# Tuning an antibody against a DNA repair methyltransferase

The target is methylated-DNA--[protein]-cysteine S-methyltransferase.

Target sequence: MALTEFQQLVYEKTQEIPRGMVSTYKEIAAAIGRPKAVRAVGSALNKNPTPIAVPCHRVVRSDLSLGGFSKGVEMKKRLLESEGVIIVGNRVKARVYRF

Starting antibody Fv, with heavy and light chains each numbered sequentially: VH: EVQLVESGGGLVQPGGSLRLSCAASGLTLRSYQMRWVRQAPGKGLEWVSLILLLGKTGYADSVKGRFIISRHNSKNILYLQMNSLRAEDTAVYFCARAFMVGFLDVWGQGTAVTVSA VL: DIQLTQSPSFLSASVGDRVTITCRASQGIDYNLAWYQQKPGRAPKLLIYAANKLQSGVPSRFSGSGSGTVFTLTISSLQPEDFATYYCQQSSRSSDTFGQGTKLEIK

Structure prediction before any mutation:
């Protein structure tokens, strides 16, 4: 499977997010030197061929709302909760990891 | 097609220096994380060094402070500068391309380094 | 600081046998584990990535399973060309670790 350089940058940065924490699409875009590419980061994470190994479920919107997930939002909630992340309604109550 | 070719191995005395090269064809090195992995005669694989897409590097404790990984993007070559060489550095050295989070899908054939008096 | 321990270190089996090799991590690594095959005098070859994903071009008799700390590589029907040493590997952003290897001989 051929991955673009952009996808690999996104996946590399996503791997930095520790279990029990989250980061945002905006934070990842900034960290890879592409601060205007927030939507593209979301697309790359949705196409992640190895969820959990690349922990795309730990990436949320800047307002801490969950956002999408390739295996569905309910699975994203379950994964985050198994890592000790508290979710109230559609919003995550966790520290935002800064790169 | 996609190929990595190591060079620069040879016989060197303890305390000496050697620079290994890994030339890439069919891929752009700056688009991938890269690794150096070594294998002493009759032994298993041992990770030596890595370089991430944005240039962060990592080293095994056994080589830290003596070895330097780098790449020349326009030449499409990965380097390993080995200083203060020791007998235990004797090995075949492989360069490898990583995809995703560090899965090594392309390997060179290796270059042999012998550190002996 | 993650250690990977493979078992067994040495295995002898017949063509057609099911073979299982285990890799244990000293701490949880989720699905961040790969398996490699290496034949004498050759470079390693990636078999399985992300614990259970089959690499392109690898025969379907190879499979991987496990997560967290215990992982297995299975060869469902051993072939003569499977004589090799097998390594597990985990990677982080700062370091990699390989298991010590499992040498598989064909009876």
């Amino acid at each position: 499977m051929a991955l673009t350089e952009f996808q690999q940058l996104v996946y590399e940065k996503t791997q930095e997010i520790p279990r029990g924490m989250v980061s945002t699409y905006k934070e990842i875009a900034a960290a890879i030197g592409r601060p205007k590419a927030v939507r593209a980061v979301g697309s790359a994470l949705n196409k992640n061929p190895t969820p959990i190994a690349v922990p795309c479920h730990r990436v949320v919107r800047s307002d801490l709302s969950l956002g999408g997930f390739s295996k569905g939002v309910e699975m994203k909630k379950r994964l985050l909760e198994s890592e000790g992340v508290i979710i109230v309604g559609n919003r995550v109550k966790a520290r935002v990891y800064r790169f | 097609e996609v190929q990595l070719v190591e060079s620069g191995g040879g016989l060197v005395q303890p305390g000496g220096s050697l620079r290994l090269s890994c030339a890439a064809s069919g891929l752009t090195l700056r688009s991938y994380q890269m690794r150096w992995v070594r294998q002493a005669p009759g032994k298993g694989l041992e990770w030596v060094s890595l370089i991430l897409l944005l240039g962060k590097t990592g080293y095994a404790d056994s080589v830290k402070g003596r070895f330097i990984i780098s790449r020349h993007n326009s030449k499409n070559i990965l380097y390993l500068q080995m200083n203060s060489l020791r007998a235990e550095d004797t090995a075949v050295y492989f360069c490898a391309r990583a995809f995703m989070v560090g899965f090594l899908d392309v390997w060179g054939q290796g270059t042999a380094v012998t550190v002996s008096a | 600081d993650i250690q990977l321990t493979q078992s067994p270190s040495f295995l002898s089996a017949s063509v057609g046998d099911r073979v299982t090799i285990t890799c244990r991590a000293s701490q949880g690594i989720d699905y961040n584990l790969a398996w490699y095959q290496q034949k004498p005098g050759r470079a390693p070859k990636l078999l399985i990535y992300a614990a259970n994903k089959l690499q392109s071009g690898v025969p379907s008799r190879f499979s991987g399973s496990g997560s967290g700390t215990v992982f297995t590589l299975t060869i469902s029907s051993l072939q003569p060309e499977d004589f090799a040493t097998y390594y597990c590997q985990q990677s982080s952003r700062s370091s990699d670790t390989f298991g010590q290897g499992t040498k598989l001989e064909i009876k």

Every structure and outcome here is a model's prediction, and none has been measured.

## Candidate 1: heavy S31N and V101H

The sequence containing heavy S31N and V101H is predicted to bind far more loosely than the starting design, which remains the template, the best design so far.

In the template, heavy Ser31 in CDR-H1 hydrogen-bonds to target Glu5, while heavy Val101 in CDR-H3 rests against target Gln15 and Val54. With larger, polar replacements at both sites, the model cannot place the antibody reliably, so there are no new contacts to interpret.

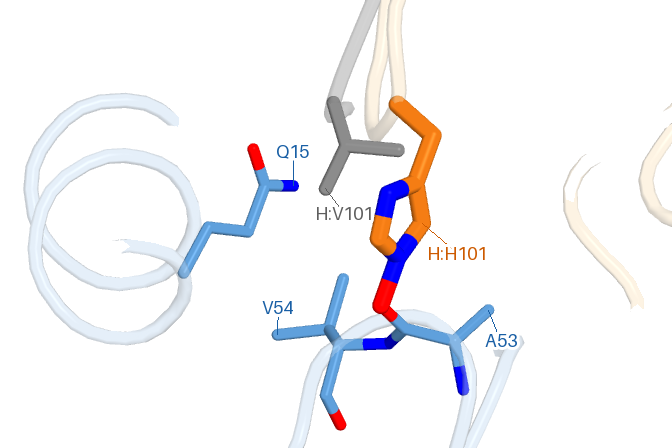
Heavy V101H, with the old side chain in gray, the new one in orange, and target Gln15, Ala53 and Val54 in blue. Here and below, any dashes link polar atoms that lie close in one sampled model; the discussion ignores those that don't recur across predictions.

## Candidate 2: heavy Q33H and light K53R

Against the template, the variant with heavy Q33H and light K53R loses heavily on predicted affinity and is dropped.

Heavy Gln33 in CDR-H1 hydrogen-bonds to target Glu12, whereas light Lys53 in CDR-L2 only grazes target Pro49 and Thr50. Histidine may lack the reach of glutamine's flexible amide, but the modelled complex is too uncertain to tell, and either mutation could be responsible.

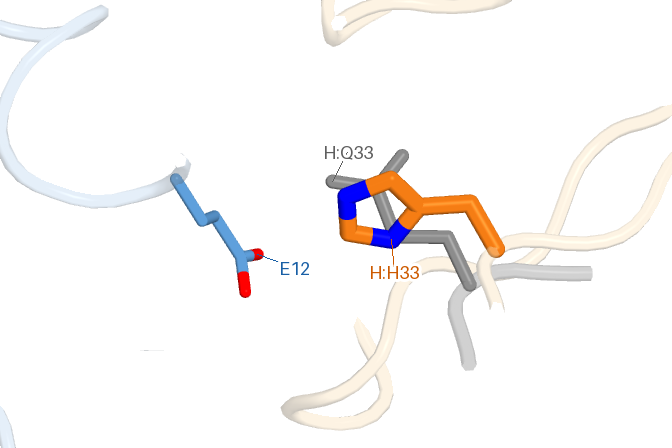
Heavy Q33H beside target Glu12.

## Candidate 3: light N32R

Carrying light N32R, the antibody is expected to be a stronger binder than the template.

Light Asn32 in CDR-L1 hardly reaches target Gln15. Arginine lies against both Gln15 and target Ala53, so its length plausibly fills a gap at the interface. The gain comes even though heavy Val101 loses contact with target Val54. This candidate becomes the template.

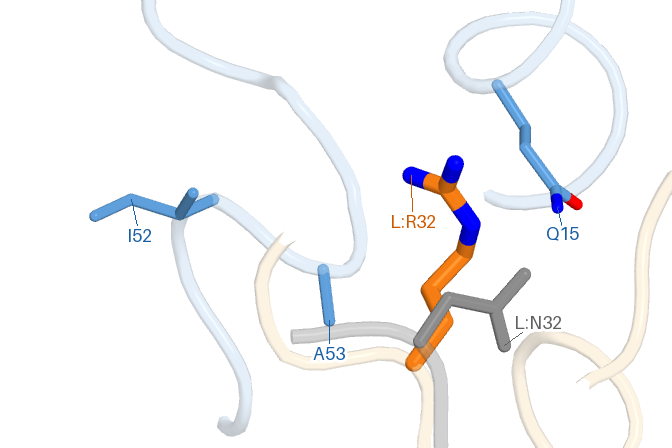
Light N32R with target Gln15, Ile52 and Ala53.

## Candidate 4: heavy Y32H and light D30L

Here's what heavy Y32H and light D30L do to this binder: they sharply lower its predicted affinity.

Heavy Tyr32 sits against target Gln8, which the smaller histidine only brushes. Light Asp30 contacts target Ile52, but leucine, despite being hydrophobic, merely skims Ile52 and target Arg58. Looser packing in both CDR1 loops may explain the loss, although heavy Val101 regains target Val54. Neither mutation is kept.

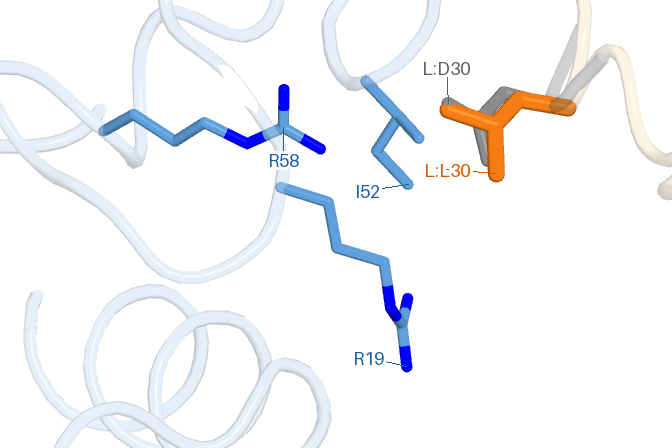
Light D30L with target Arg19, Ile52 and Arg58.

## Candidate 5: heavy L54D and light R93L

The model suggests that heavy L54D and light R93L leave affinity higher than before.

Heavy Leu54 in CDR-H2 touches target Leu9. Aspartate instead forms a salt bridge with target Lys13 and hydrogen-bonds through its backbone to target Glu12, though its charge sits near both Glu12 and target Glu16. In CDR-L3, light Leu93 keeps arginine's packing against target Gln15 and Glu16 but gives up the salt bridge to Glu16, which now pairs with heavy Lys56.

The new polar contacts may outweigh the repulsion, but the credit cannot be divided. Both mutations enter the template.

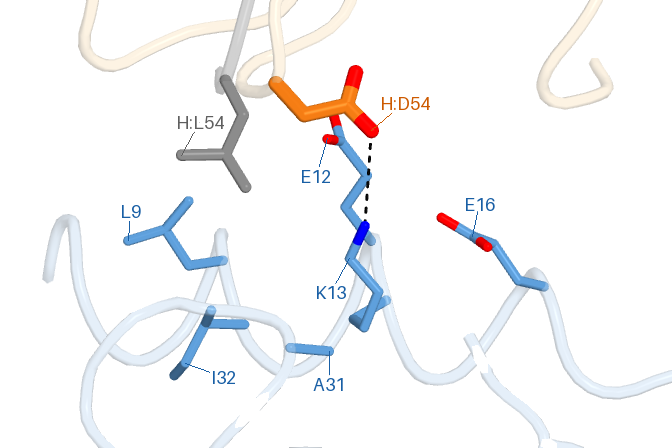
Heavy L54D with target residues including Leu9, Glu12, Lys13 and Glu16.

## Candidate 6: light R32N

The predicted effect of light R32N on binding is detrimental.

Light Arg32 leans on target Ala53, and the restored asparagine finds no consistent partner. This single reversal supports the idea that the position needs reach. Arginine stays.

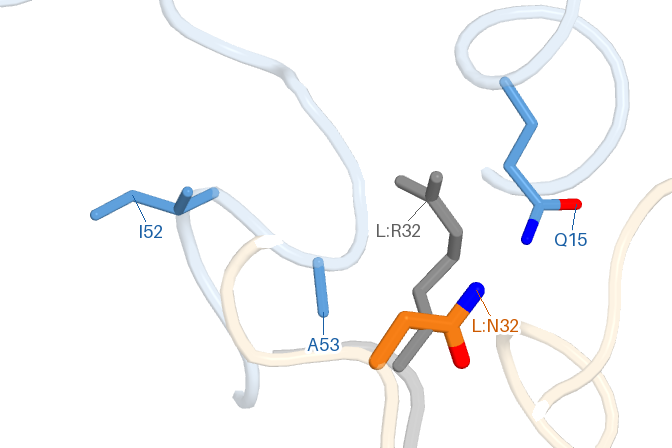
Light R32N with target Gln15, Ile52 and Ala53.

## Candidate 7: heavy D54E and light K53S

The sequence containing heavy D54E and light K53S is predicted to bind much more loosely.

Heavy Glu54 keeps the salt bridge to target Lys13 and touches target Leu9, but it loses the backbone hydrogen bond to target Glu12 while staying near the same negative charges. Light Ser53 gives up lysine's faint contact with target Pro49 and Thr50. Glutamate's extra length may disturb the loop, though the light chain could contribute too. The template stands.

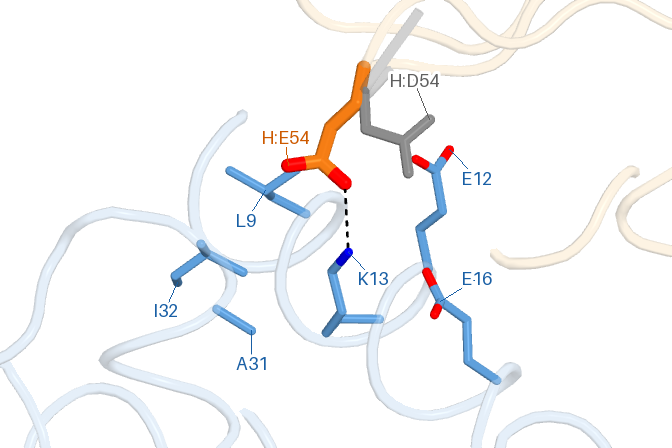
Heavy D54E near target Leu9, Glu12, Lys13 and Glu16.

## Candidate 8: heavy D54Y and light A50V

Against the template, the variant with heavy D54Y and light A50V loses by a wide margin on computed affinity.

Heavy Tyr54 lies against target Leu9, Lys13 and Ile32, but aspartate's salt bridge and backbone hydrogen bond are gone. Heavy Ser31 also lets go of target Glu5. In CDR-L2, light Val50 contacts target Thr50 as alanine does. Added bulk seems a poor trade for the polar contacts, although neither mutation is tested alone. Both are discarded.

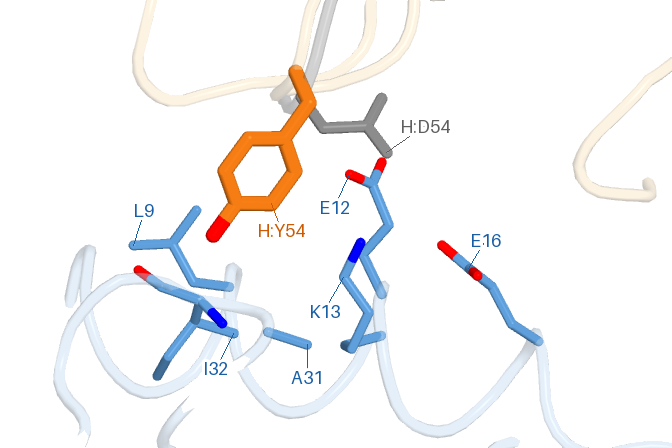
Heavy D54Y with target residues including Leu9, Glu12, Lys13 and Ile32.

## Candidate 9: heavy S31I and L52R

Carrying heavy S31I and L52R, the antibody is expected to bind about as well as the template.

Heavy Ile31 still touches target Glu5 but has no hydroxyl to hydrogen-bond with it. Heavy Arg52 in CDR-H2 retains leucine's packing against target Glu12 and adds salt bridges to target Glu12 and Glu16. However, it sits near the positive target Lys13, and heavy Lys56 loses its own bridge to Glu16. Gains and losses appear to cancel, and the template is unchanged.

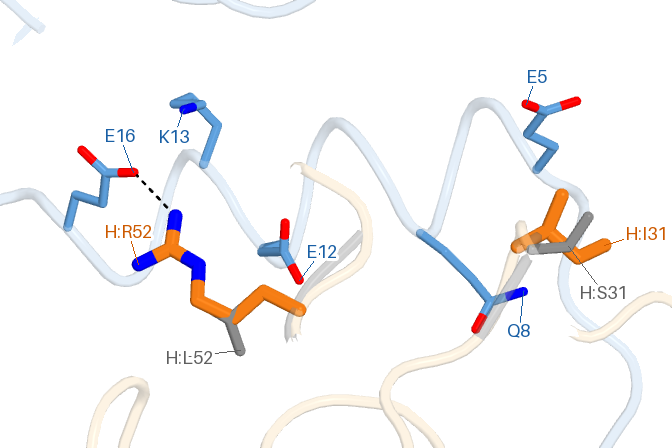
Heavy L52R and S31I with target Glu5, Gln8, Glu12, Lys13 and Glu16.

## Candidate 10: heavy L52R

Here's what heavy L52R does by itself: it keeps predicted affinity roughly unchanged.

The same salt bridges form, again with target Lys13 close by and at the expense of the bridge from heavy Lys56. A new ion pair may add little when it displaces an old one. The similar result also suggests that heavy S31I matters little in the previous candidate. The template stays as it is.

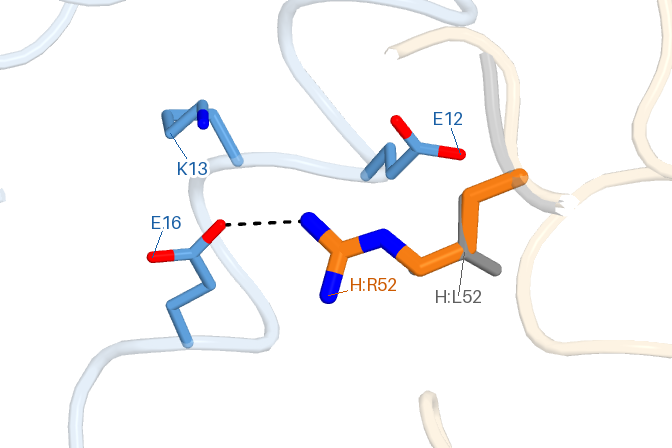
Heavy L52R with target Glu12, Lys13 and Glu16.

## Candidate 11: heavy L52R and M100V

The model suggests that heavy L52R and M100V together leave affinity higher than before.

Heavy Met100 in CDR-H3 spreads across target Leu3, Tyr11, Pro49, Thr50 and Val54, while valine keeps only Leu3 and Tyr11. Heavy Val101 also loses target Gln15. In exchange, the backbone of heavy Phe99 hydrogen-bonds to target Gln8, and light Asp30 forms a salt bridge with target Arg58. Heavy Arg52 makes the same trade as before.

Since L52R alone is neutral, M100V appears to make the difference, at least alongside that arginine. A compact side chain may let the surrounding loops settle better. Both mutations join the template.

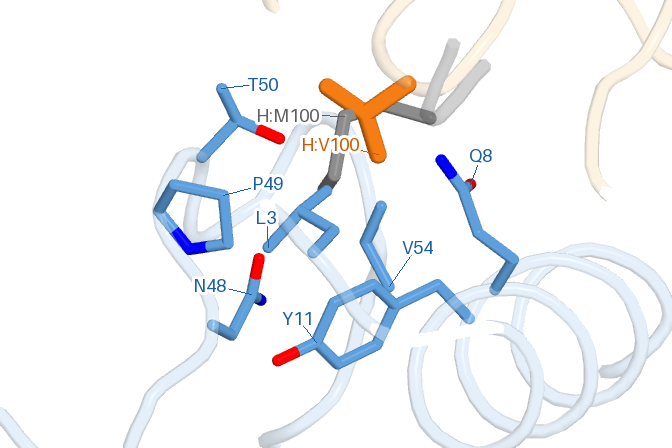
Heavy M100V with target residues including Leu3, Tyr11, Pro49, Thr50 and Val54.

## Candidate 12: heavy L53E and light Y31S

The computed effect of heavy L53E and light Y31S on binding is strongly detrimental.

Heavy Leu53 in CDR-H2 nestles against Gln8, Leu9 and Glu12 on the target helix, and light Tyr31 in CDR-L1 covers target Ile52. The variant has no dependable bound structure. Placing an acid beside Glu12 and removing a ring from Ile52 are both plausible costs. Neither mutation is retained.

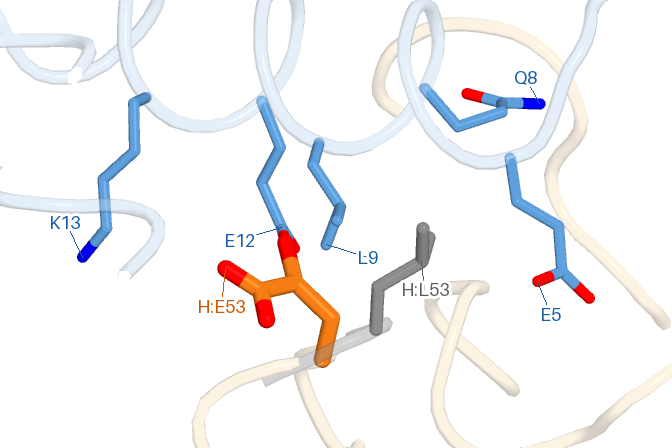
Heavy L53E with target Glu5, Gln8, Leu9, Glu12 and Lys13.

## Candidate 13: heavy R52Y and V101N

The sequence containing heavy R52Y and V101N is predicted to hold the target far more loosely.

Heavy Tyr52 still meets target Glu12 but cannot form arginine's salt bridges, and heavy Lys56 reclaims target Glu16. Heavy Asn101 contacts target Gln15, whereas valine contacts target Ala53. Because leucine and arginine perform alike at heavy position 52 in an earlier template, the missing bridges are unlikely to be the whole story. Tyrosine's bulk or asparagine's polarity may matter. The template holds.

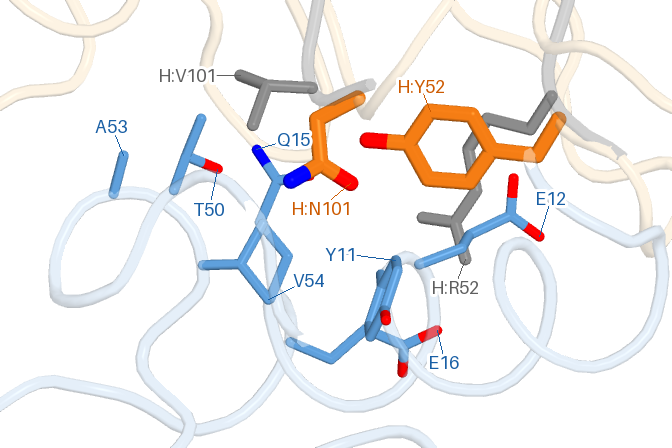
Heavy V101N and R52Y with target residues including Glu12, Gln15, Glu16 and Ala53.

## Candidate 14: heavy L53R and V101E

Against the template, the heavy L53R and V101E variant loses badly on predicted affinity and is set aside.

Heavy Arg53 gains a salt bridge to target Glu5 and keeps both target Leu9 and its backbone hydrogen bond, but no longer packs against target Gln8 or Glu12. Heavy Glu101 touches target Gln15 and Val54 as well as Ala53. These contacts do not readily explain so large a loss. One possibility is the cost of partly burying charges where hydrophobic side chains used to sit.

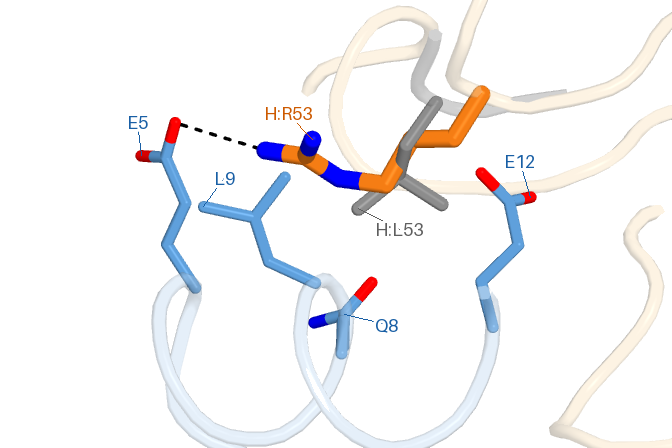
Heavy L53R with target Glu5, Gln8, Leu9 and Glu12.

## Candidate 15: heavy F99Q and light K53W

Carrying heavy F99Q and light K53W, the antibody is expected to be a much weaker binder than the template.

Heavy Gln99 loses the backbone hydrogen bond to target Gln8 and only skims the surface, so phenylalanine may help hold CDR-H3 in shape. Light Lys53 rests on target Thr50 in this template, but tryptophan makes only glancing contact. Gains elsewhere, including a backbone hydrogen bond from heavy Ser31 to Gln8, apparently do not compensate. Neither mutation goes forward.

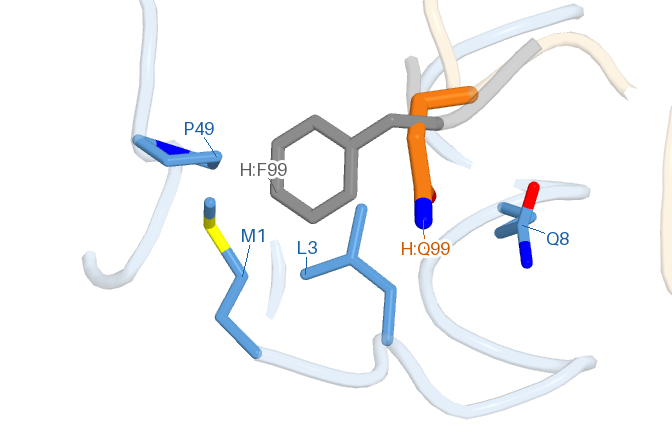
Heavy F99Q with target Met1, Leu3, Gln8 and Pro49.

## Candidate 16: heavy S31R and F99R

Here's what heavy S31R and F99R do to this binder: they lower its modelled affinity.

Heavy Arg31 adds a salt bridge to target Glu5, which serine simply touches in this template. Heavy Arg99, however, loses the backbone hydrogen bond to target Gln8, and heavy Val100 slips off target Leu3. A less well seated CDR-H3 may outweigh the new ion pair. The template is kept.

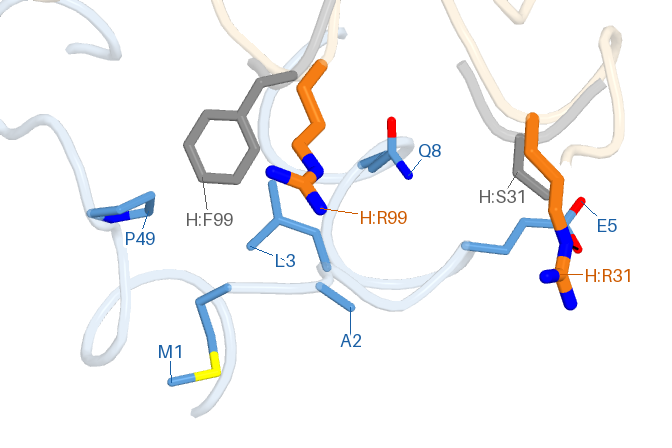
Heavy F99R and S31R with target residues including Leu3, Glu5 and Gln8.

## The final design

The best design is candidate 11, which is predicted to bind far more tightly than the start. It carries heavy L52R, L54D and M100V, plus light N32R and R93L.

Final sequence: VH: EVQLVESGGGLVQPGGSLRLSCAASGLTLRSYQMRWVRQAPGKGLEWVSLIRLDGKTGYADSVKGRFIISRHNSKNILYLQMNSLRAEDTAVYFCARAFVVGFLDVWGQGTAVTVSA VL: DIQLTQSPSFLSASVGDRVTITCRASQGIDYRLAWYQQKPGRAPKLLIYAANKLQSGVPSRFSGSGSGTVFTLTISSLQPEDFATYYCQQSSLSSDTFGQGTKLEIK

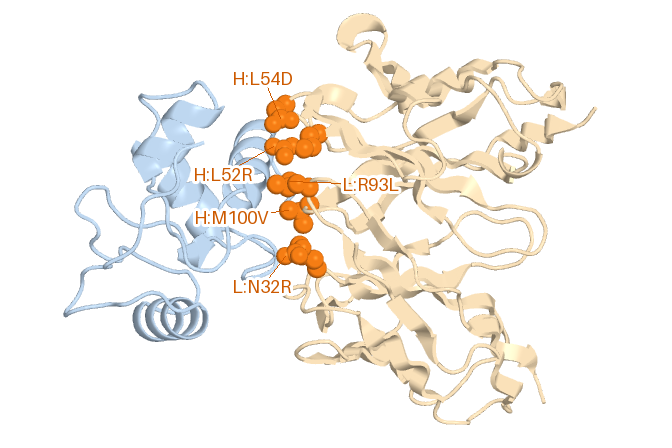
The final complex, with the target in pale blue, the binder in pale orange, and side chains that differ from the start as orange spheres.

## What this target wants from a binder

Along the target helix from Glu5 to Glu16, the predictions favor well placed polar groups around a hydrophobic anchor, heavy Leu53. Target Glu12 takes hydrogen bonds from heavy Gln33 and the backbones of heavy Leu53 and Asp54, while that short acid pairs with target Lys13. Heavy Tyr32 covers target Gln8, and light Leu93 lies against target Gln15 and Glu16. Heavy Arg52 suits the nearby acids but brings no predicted gain alone.

Around target Leu3, Tyr11 and the Pro49 to Val54 loop, the predictions favor compact hydrophobic side chains at heavy positions 100 and 101, next to a retained heavy Phe99. From the light chain, they favor the long Arg32 reaching target Ala53, with Tyr31 on target Ile52, Lys53 on target Thr50, and Asp30 paired with target Arg19 and Arg58.

The predictions argue against shortening light Arg32 to asparagine. More tentatively, because the evidence comes from paired mutations, they disfavor charge at heavy position 53, polar side chains at heavy position 101, larger replacements for heavy Asp54, and the loss of heavy Phe99. Extra contacts or salt bridges do not guarantee better predicted binding, so each is worth weighing against what it displaces.